# Shaping a minibinder against an RsbRD domain

A histidine sits on a helix of this target, with aromatic rings to one side and a pair of arginines to the other. A binder lying across it meets greasy and charged surfaces within a few turns. The target is the RsbT co-antagonist protein RsbRD N-terminal domain-containing protein from a Gemmatimonadota bacterium, and the sequence here may be one domain of it.

Target sequence: MREICEDLKAHSIEVLAEWERLVREEPWYSLPAEHRIDSLPEVVVGLVEASLCKPQDWDACRQKILAAAAHGQNRRERGIPEWMMFTEYHLLRRAIWTYLVSRWGASDKIVDAIMRIDTAITGATNASMWGYYRVEVEALGKWEEGMDRLIASSPLLGRAEQPPRGEREKS

Starting minibinder: MSEKFEKAIETIRRSEAWDLIVIAIGKLSKDAKESLKKIFELQDEAEEMSADELEKLAEELEKKA

This is the structural model for those sequences.
Amino acid sequence: MREICEDLKAHSIEVLAEWERLVREEPWYSLPAEHRIDSLPEVVVGLVEASLCKPQDWDACRQKILAAAAHGQNRRERGIPEWMMFTEYHLLRRAIWTYLVSRWGASDKIVDAIMRIDTAITGATNASMWGYYRVEVEALGKWEEGMDRLIASSPLLGRAEQPPRGEREKS
Amino acid sequence: MSEKFEKAIETIRRSEAWDLIVIAIGKLSKDAKESLKKIFELQDEAEEMSADELEKLAEELEKKA
């Protein structure tokens, strides 16, 4: 697992290049590159670290969820439709899967890595969705509850198993 | 192919189908509030659906979008 984590971190630029190639085939290709790539490199590295490097650091995992939410908020602020943001994550999933299979082969060796990364991408997508809708969610008074649930949910980023005992809440 | 590998394939197919579903909902919805509501209402049901069922739903929604 750590071997695959270090390889993905060292080759994140290649993954992003594949992602960019896939995105250029979409109707939204005319968008400035900064709208397509801006915070995504940080999200990719965070996903790989949280899913494959196996830290038990709850606060670090929480920060990665917050970063994914900030990405979604940024997309909303730039006027990018939510379905384009969801397309970004969809194509990121394909880019990472394509890279892993081409680099390591389609075998049992990469199955645990694929499953962990899939869970992490799903969690990041959900966090970005909450960030995209932050105005609506805050108007309902549900922001803190929703973010706490995203962090605590079993498919969320950085939660491969149960969180450590002892809550990390500020209050 | 191993049972573990087959599980990974099923999981990836479910995740890709769900991606397409939320993309289609976003295209079909009149605003962000409606999109959010539809996604949350469907999300719990989708967790119980197979990849085949989700792919069928994705195709139906994409047809409308």
């Amino acid at each position: 697992m750590r071997e695959i984590c270090e390889d993905l971190k060292a080759h994140s630029i290649e993954v992003l290049a594949e992602w960019e190639r896939l995105v250029r085939e979409e109707p939204w290709y005319s968008l400035p590159a900064e709208h397509r790539i801006d915070s995504l490199p940080e999200v990719v590295v965070g996903l790989v670290e949280a899913s494959l490097c196996k830290p038990q650091d709850w606060d670090a995992c929480r920060q990665k969820i917050l970063a994914a939410a900030a990405h979604g908020q940024n997309r909303r602020e730039r006027g990018i439709p939510e379905w384009m943001m969801f397309t970004e994550y969809h194509l990121l999933r394909r880019a990472i899967w394509t890279y892993l299979v081409s680099r390591w082969g389609a075998s049992d060796k990469i199955v645990d890595a694929i499953m962990r990364i899939d869970t992490a991408i799903t969690g990041a997508t959900n966090a970005s969705m909450w960030g995209y809708y932050r105005v609506e969610v805050e108007a309902l008074g549900k922001w803190e509850e929703g973010m706490d649930r995203l962090i605590a949910s079993s498919p969320l980023l950085g939660r491969a198993e149960q969180p450590p005992r002892g809550e990390r809440e500020k209050s | 192919m191993s049972e573990k590998f087959e599980k990974a394939i099923e999981t990836i197919r479910r995740s890709e189908a769900w991606d397409l579903i939320v993309i289609a909902i976003g295209k079909l919805s009149k605003d962000a509030k409606e999109s959010l509501k539809k996604i949350f209402e469907l999300q719990d049901e989708a967790e119980e659906m197979s990849a085949d069922e989700l792919e069928k739903l994705a195709e139906e929604l994409e047809k409308k979008a």

Every structure and binding outcome below is an in silico prediction, not a measurement.

The binder has 65 residues, so any higher residue number belongs to the target, and all lower ones mentioned here belong to the binder. Its first helix runs from the target's V111 and M115, past that histidine, H90, to F86 and W83. Its second helix lies against M129 and Y133. Each step mutates the running best, beginning with the starting design.

## The first helix and the target's aromatic rings

The opening step combines K to V at position 4 with I to W at position 23, and is predicted to be severely damaging. Beforehand, K4 only grazes the target's V111 and D112, while I23 rests against W83, F86 and T87. The variant has no reliable bound position. Tryptophan may be too bulky for the site, though the two mutations cannot be judged separately.

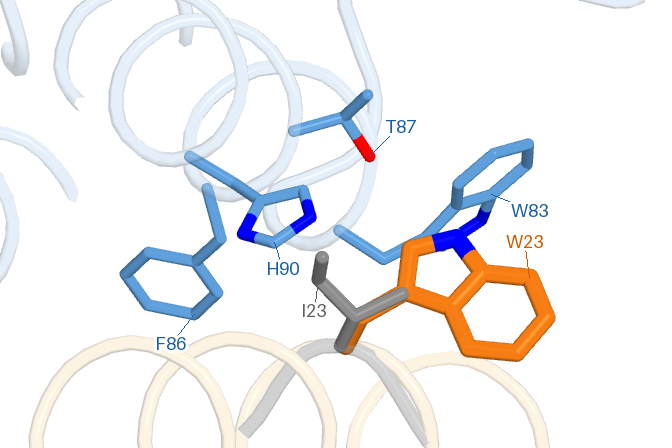
I to W at position 23, overlaid on the earlier design's pose, with the old side chain gray, the new one orange and target residues W83, F86, T87 and H90 blue. The close-ups each come from a single predicted structure, whose polar contacts are dashed; the text counts only contacts that most of the models share.

I to V at position 12 is predicted to strengthen binding. Isoleucine touches the target's W97 and I114, whereas valine, a carbon smaller, touches W97 and D118. The smaller side chain may let the helix settle more comfortably, even though the binder's E16 loses its salt bridge to R94. This becomes the running best.

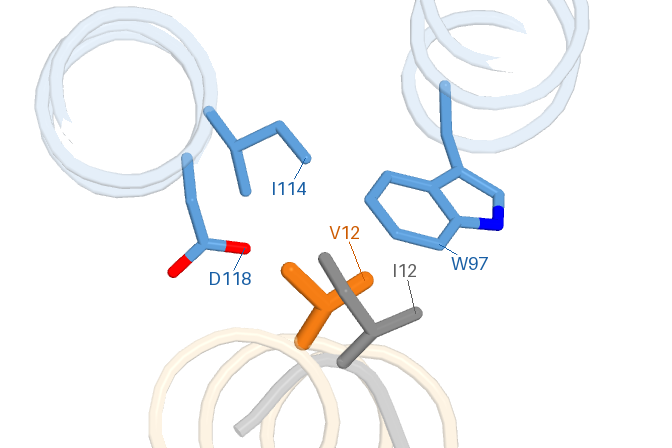
I to V at position 12, beside target residues W97, I114 and D118.

The same mutation farther along, I to V at position 23, is predicted to weaken binding. In the running best, I23 reaches F86, T87 and H90. Valine no longer reaches the histidine, and V12 loses contact with D118. Here the extra carbon seems to fill useful space, and isoleucine stays.

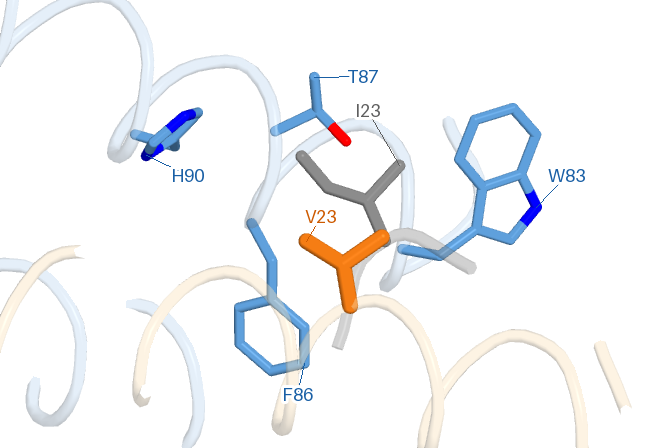
I to V at position 23, among target residues W83, F86, T87 and H90.

Next come T to K at position 11 and G to A at position 26, a pair predicted to be advantageous. Lysine keeps threonine's contact with M115 and adds a salt bridge to D118 and a hydrogen bond to T119. Where glycine hardly meets E82 and W83, alanine nestles against both and against F86. Alanine also generally stabilizes a helix better than glycine does. Either mutation could explain the gain, which comes despite I23 losing touch with H90, and both are carried forward.

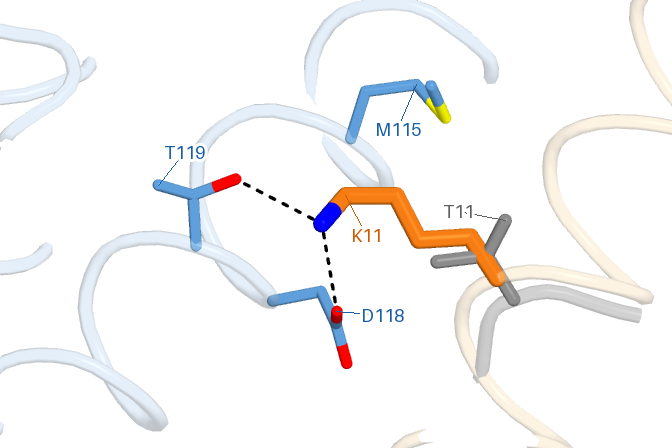
T to K at position 11, with target residues M115, D118 and T119.

## From M115 to the histidine and arginines

A to Q at position 8, together with E to D at position 16, is predicted to weaken binding sharply. A8 normally lies against M115 and E16 against H90, but the variant cannot be placed on the target with confidence. Glutamine might crowd a close approach, or aspartate might be too short to cover the histidine. Neither is kept.

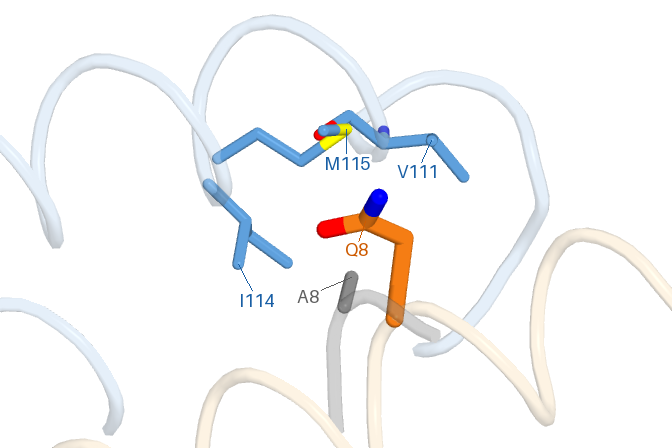
A to Q at position 8, facing target residues V111, I114 and M115.

On its own, D to N at position 19 is predicted to be highly damaging. Aspartate sits against H90, hydrogen bonds to it and forms a salt bridge with R93. Asparagine loses these interactions and merely brushes F86, R93 and T125. Contacts shift elsewhere too, with S15 leaving R93 and I23 leaving T87. Because the two side chains are so alike in size, the negative charge is probably much of what matters.

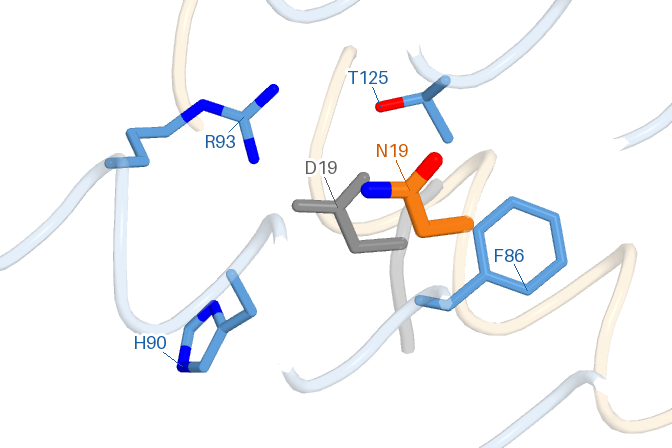
D to N at position 19, with target residues F86, H90, R93 and T125.

K to V at position 11 is predicted to be tolerated. Valine still touches M115 but gives up the salt bridge to D118 and the hydrogen bond to T119. Those polar links apparently add little, which hints that A26 mattered more in the earlier pair. With no clear gain, the running best keeps its lysine.

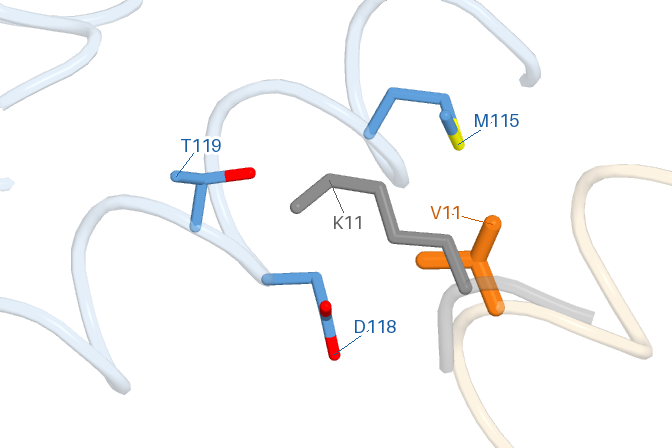
K to V at position 11, near target residues M115, D118 and T119.

Predicted binding hardly moves when K to Y at position 11 is joined by A to P at position 32. Tyrosine retains the contacts with M115 and D118 and the hydrogen bond to T119, without the salt bridge. On the second helix, proline meets Y133 as alanine does. Position 11 seems to accept varied side chains, and the running best is unchanged.

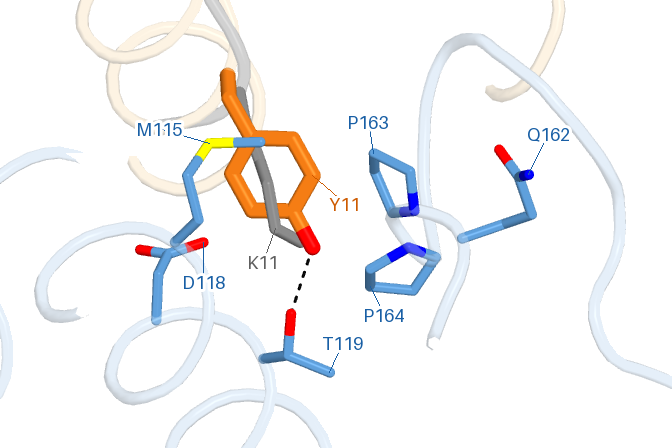
K to Y at position 11, with target residues including M115, D118 and T119.

The next step, E to L at position 16, is predicted to strengthen binding. Glutamate, already without its salt bridge to R94, touches only H90. Leucine spreads across H90, R93 and R94, and I23 regains its contact with the histidine. An acid looks like the natural partner for arginines, but their charged tips sit on hydrocarbon stalks, which may offer leucine a good nonpolar surface. L16 joins the running best.

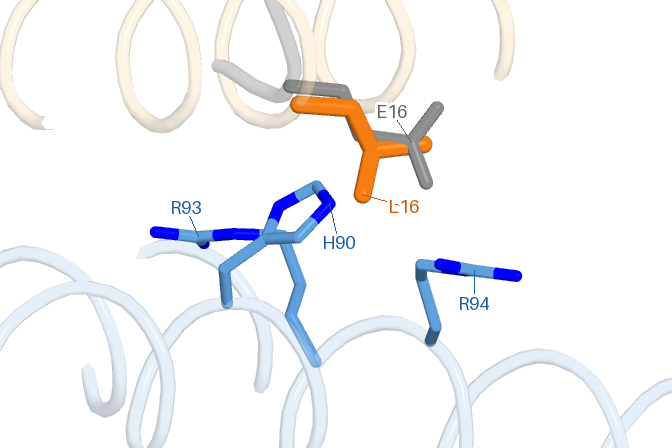
E to L at position 16, against target residues H90, R93 and R94.

## The Y133 edge and the H90 centre

S to N at position 2 with L to A at position 36 is predicted to be neutral. Asparagine preserves serine's hydrogen bond to D108, and alanine still touches Y133 and E136. The binder's I39 and F40 also come into contact with Y133, and S35 now hydrogen bonds to it, perhaps making up for the lost bulk. The pair is not adopted.

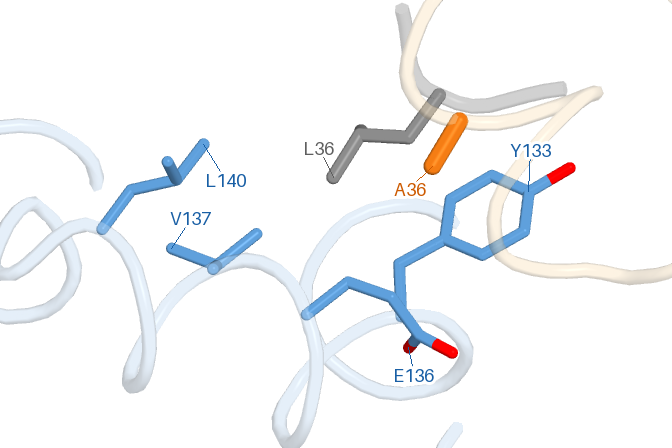
L to A at position 36, beside target residues Y133, E136, V137 and L140.

Combining D to E at position 19 with I to F at position 23 is predicted to weaken binding greatly. D19's links to H90 and R93, and I23's fit against F86, T87 and H90, give way to a complex with no dependable arrangement. The charge is preserved, so added length or bulk is a plausible cause, but either mutation could be responsible.

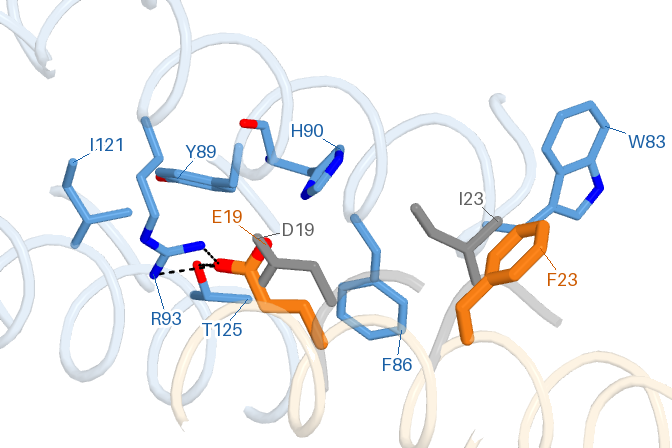
D to E at position 19 and I to F at position 23, with target residues including W83, F86, H90 and R93.

D to R at position 19 is also predicted to be very damaging. The aspartate that bonds to H90 and R93 becomes a long, positive side chain, and no convincing binding mode remains. Repulsion from R93 is a reasonable guess. Every replacement tried here is consistent with a need for a short acid, and D19 stays.

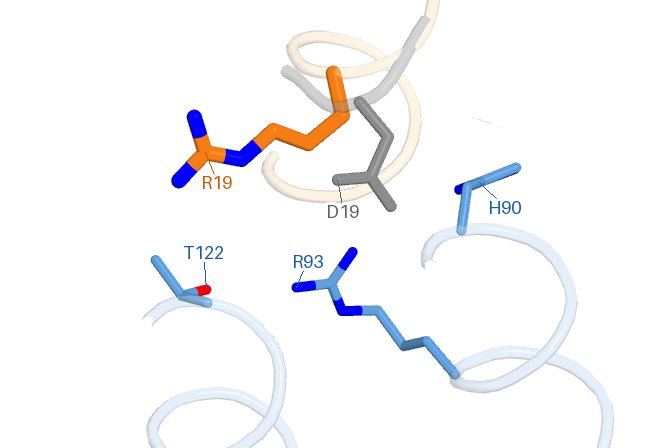
D to R at position 19, with target residues H90, R93 and T122.

L to G at position 36 is predicted to be tolerated. Leucine's contacts with Y133 and E136 dwindle to a faint touch on Y133. Nearby, the binder's K33 picks up E136, S35 hydrogen bonds to Y133 and I39 reaches F86. As with alanine, the neighbours appear able to compensate, though the running best retains leucine.

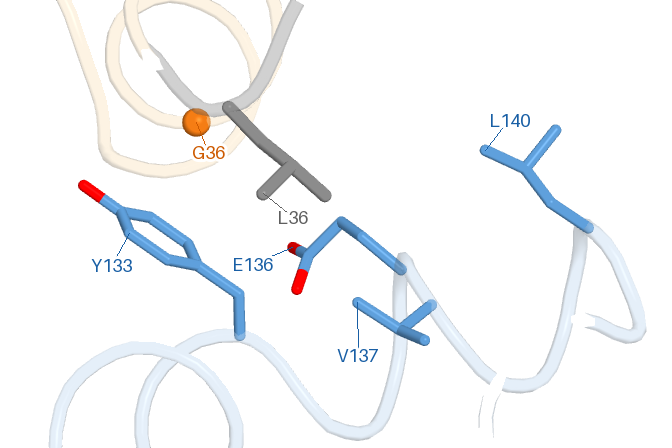
L to G at position 36, near target residues Y133, E136, V137 and L140.

## The nonpolar patches at F86 and V111

I to L at position 23 is predicted to weaken binding substantially. Leucine holds on to T87 but loses F86 and H90. The two side chains have the same atoms and differ in where they branch, so this site seems to select for shape as well as greasiness. That would also fit the milder loss with valine, which branches next to the backbone as isoleucine does. I23 remains.

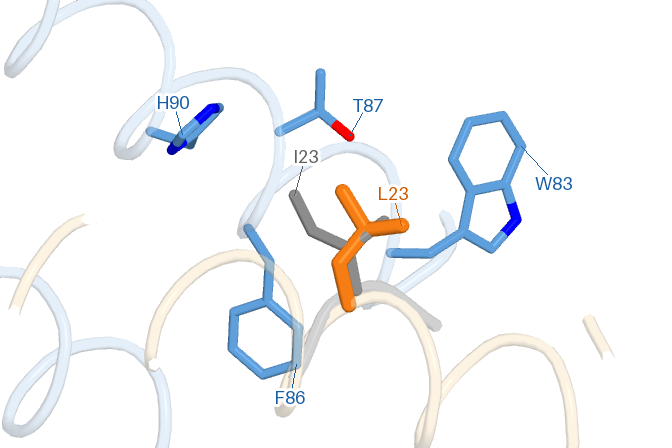
I to L at position 23, among target residues W83, F86, T87 and H90.

A to L at position 26 is predicted to be damaging. Leucine touches the same E82, W83 and F86 as alanine, but I23 loses H90, and S35 loses both its hydrogen bond to E82 and its contact with Y133. The larger side chain may act as a wedge, holding its neighbours off the target, and it is not kept.

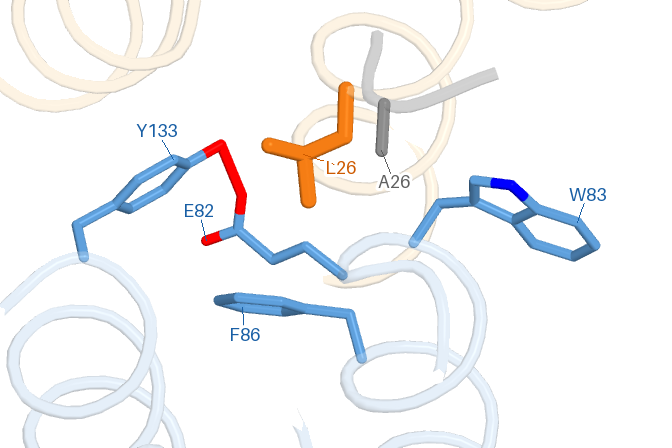
A to L at position 26, with target residues E82, W83, F86 and Y133.

A step pairing A to H at position 8 with D to F at position 44 is predicted to weaken binding markedly. Alanine now lies against both V111 and M115, whereas histidine keeps only V111. Position 44 makes no lasting contact with the target in either form. Crowding at position 8 would fit this result and the glutamine one, although an effect of F44 on the binder itself cannot be excluded. Both mutations are dropped.

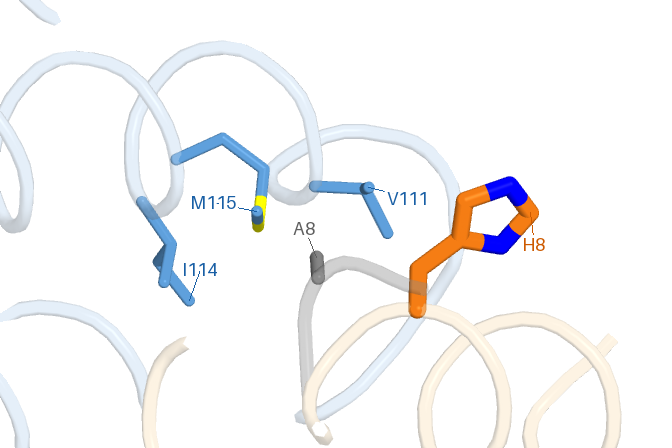
A to H at position 8, facing target residues V111, I114 and M115.

V to T at position 22 leaves predicted binding about where it was. Threonine has much the same shape as valine, with a hydroxyl in place of a methyl, and it keeps the contact with F86. Elsewhere, some contacts are gained and others lost. A little polarity seems acceptable here, but valine stays in the running best.

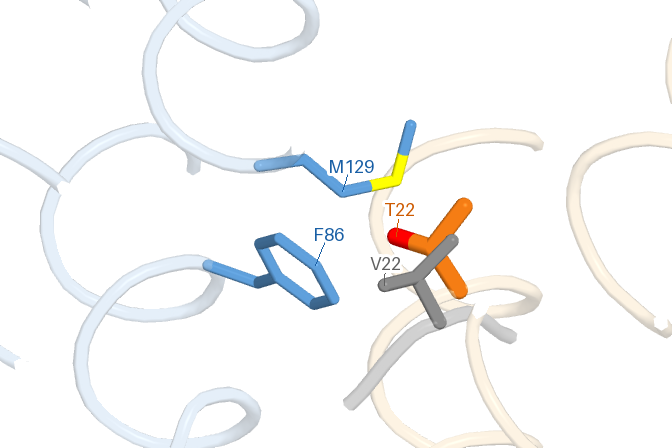
V to T at position 22, beside target residues F86 and M129.

## The second helix beside E82 and Y133

Tried alone, A to P at position 32 is predicted to be tolerated. Proline keeps alanine's contact with Y133 and adds one with R76. Although proline often disrupts helices, it fits more easily near their beginnings, which may explain its harmlessness here. The mutation is not carried forward.

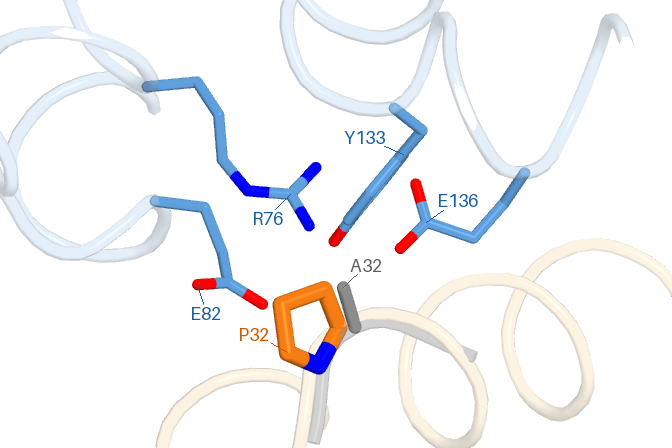
A to P at position 32, with target residues R76, E82, Y133 and E136.

A to K at position 32 is predicted neither to strengthen nor to weaken binding appreciably. Lysine extends beyond Y133 to Y132 and E136 and forms a salt bridge with E82. Meanwhile, S35 loses its hydrogen bond to E82, and I23 loses H90. The gains and losses may cancel, or this edge may simply contribute little. Alanine is retained.

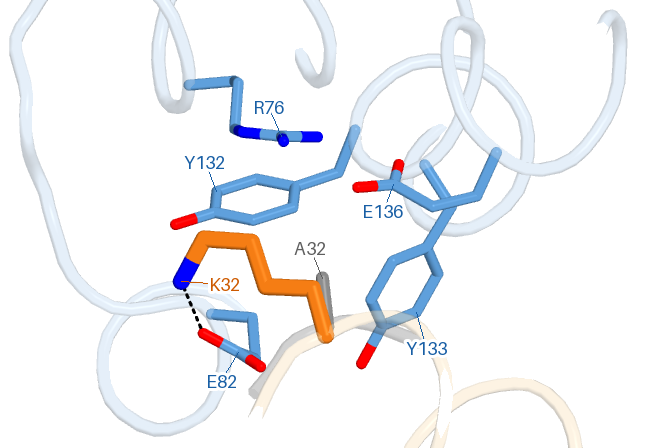
A to K at position 32, with target residues R76, E82, Y132, Y133 and E136.

## The interface as a whole

The overall best design carries T to K at position 11, I to V at position 12, E to L at position 16 and G to A at position 26, all on the first helix. It is predicted to bind far better than the starting design, and its interface is modelled with confidence.

Final sequence: MSEKFEKAIEKVRRSLAWDLIVIAIAKLSKDAKESLKKIFELQDEAEEMSADELEKLAEELEKKA

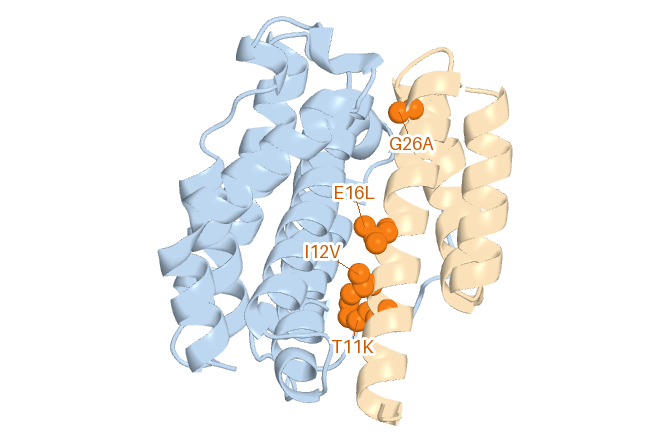
The whole final complex, with the target pale blue, the binder pale orange and the side chains that differ from the start shown as orange spheres.

The predictions favor a binder whose first helix fits closely around the target's H90. That means aspartate at position 19 to engage H90 and R93, isoleucine at 23 to sit among F86, T87 and H90, and leucine at 16 to cover the histidine and the arginines. Compact side chains are favored on either side: valine at 12 against W97, alanine at 26 against W83 and F86, and probably alanine at 8, although that position changes only in paired mutations.

There is more freedom at positions 11, 32 and 36, and room for conservative changes at 2 and 22. Salt bridges from positions 11 and 32 bring no clear predicted benefit. The changes to avoid are neutralizing or reversing the charge at 19, altering the shape at 23, and adding bulk at 26 or, probably, at 8.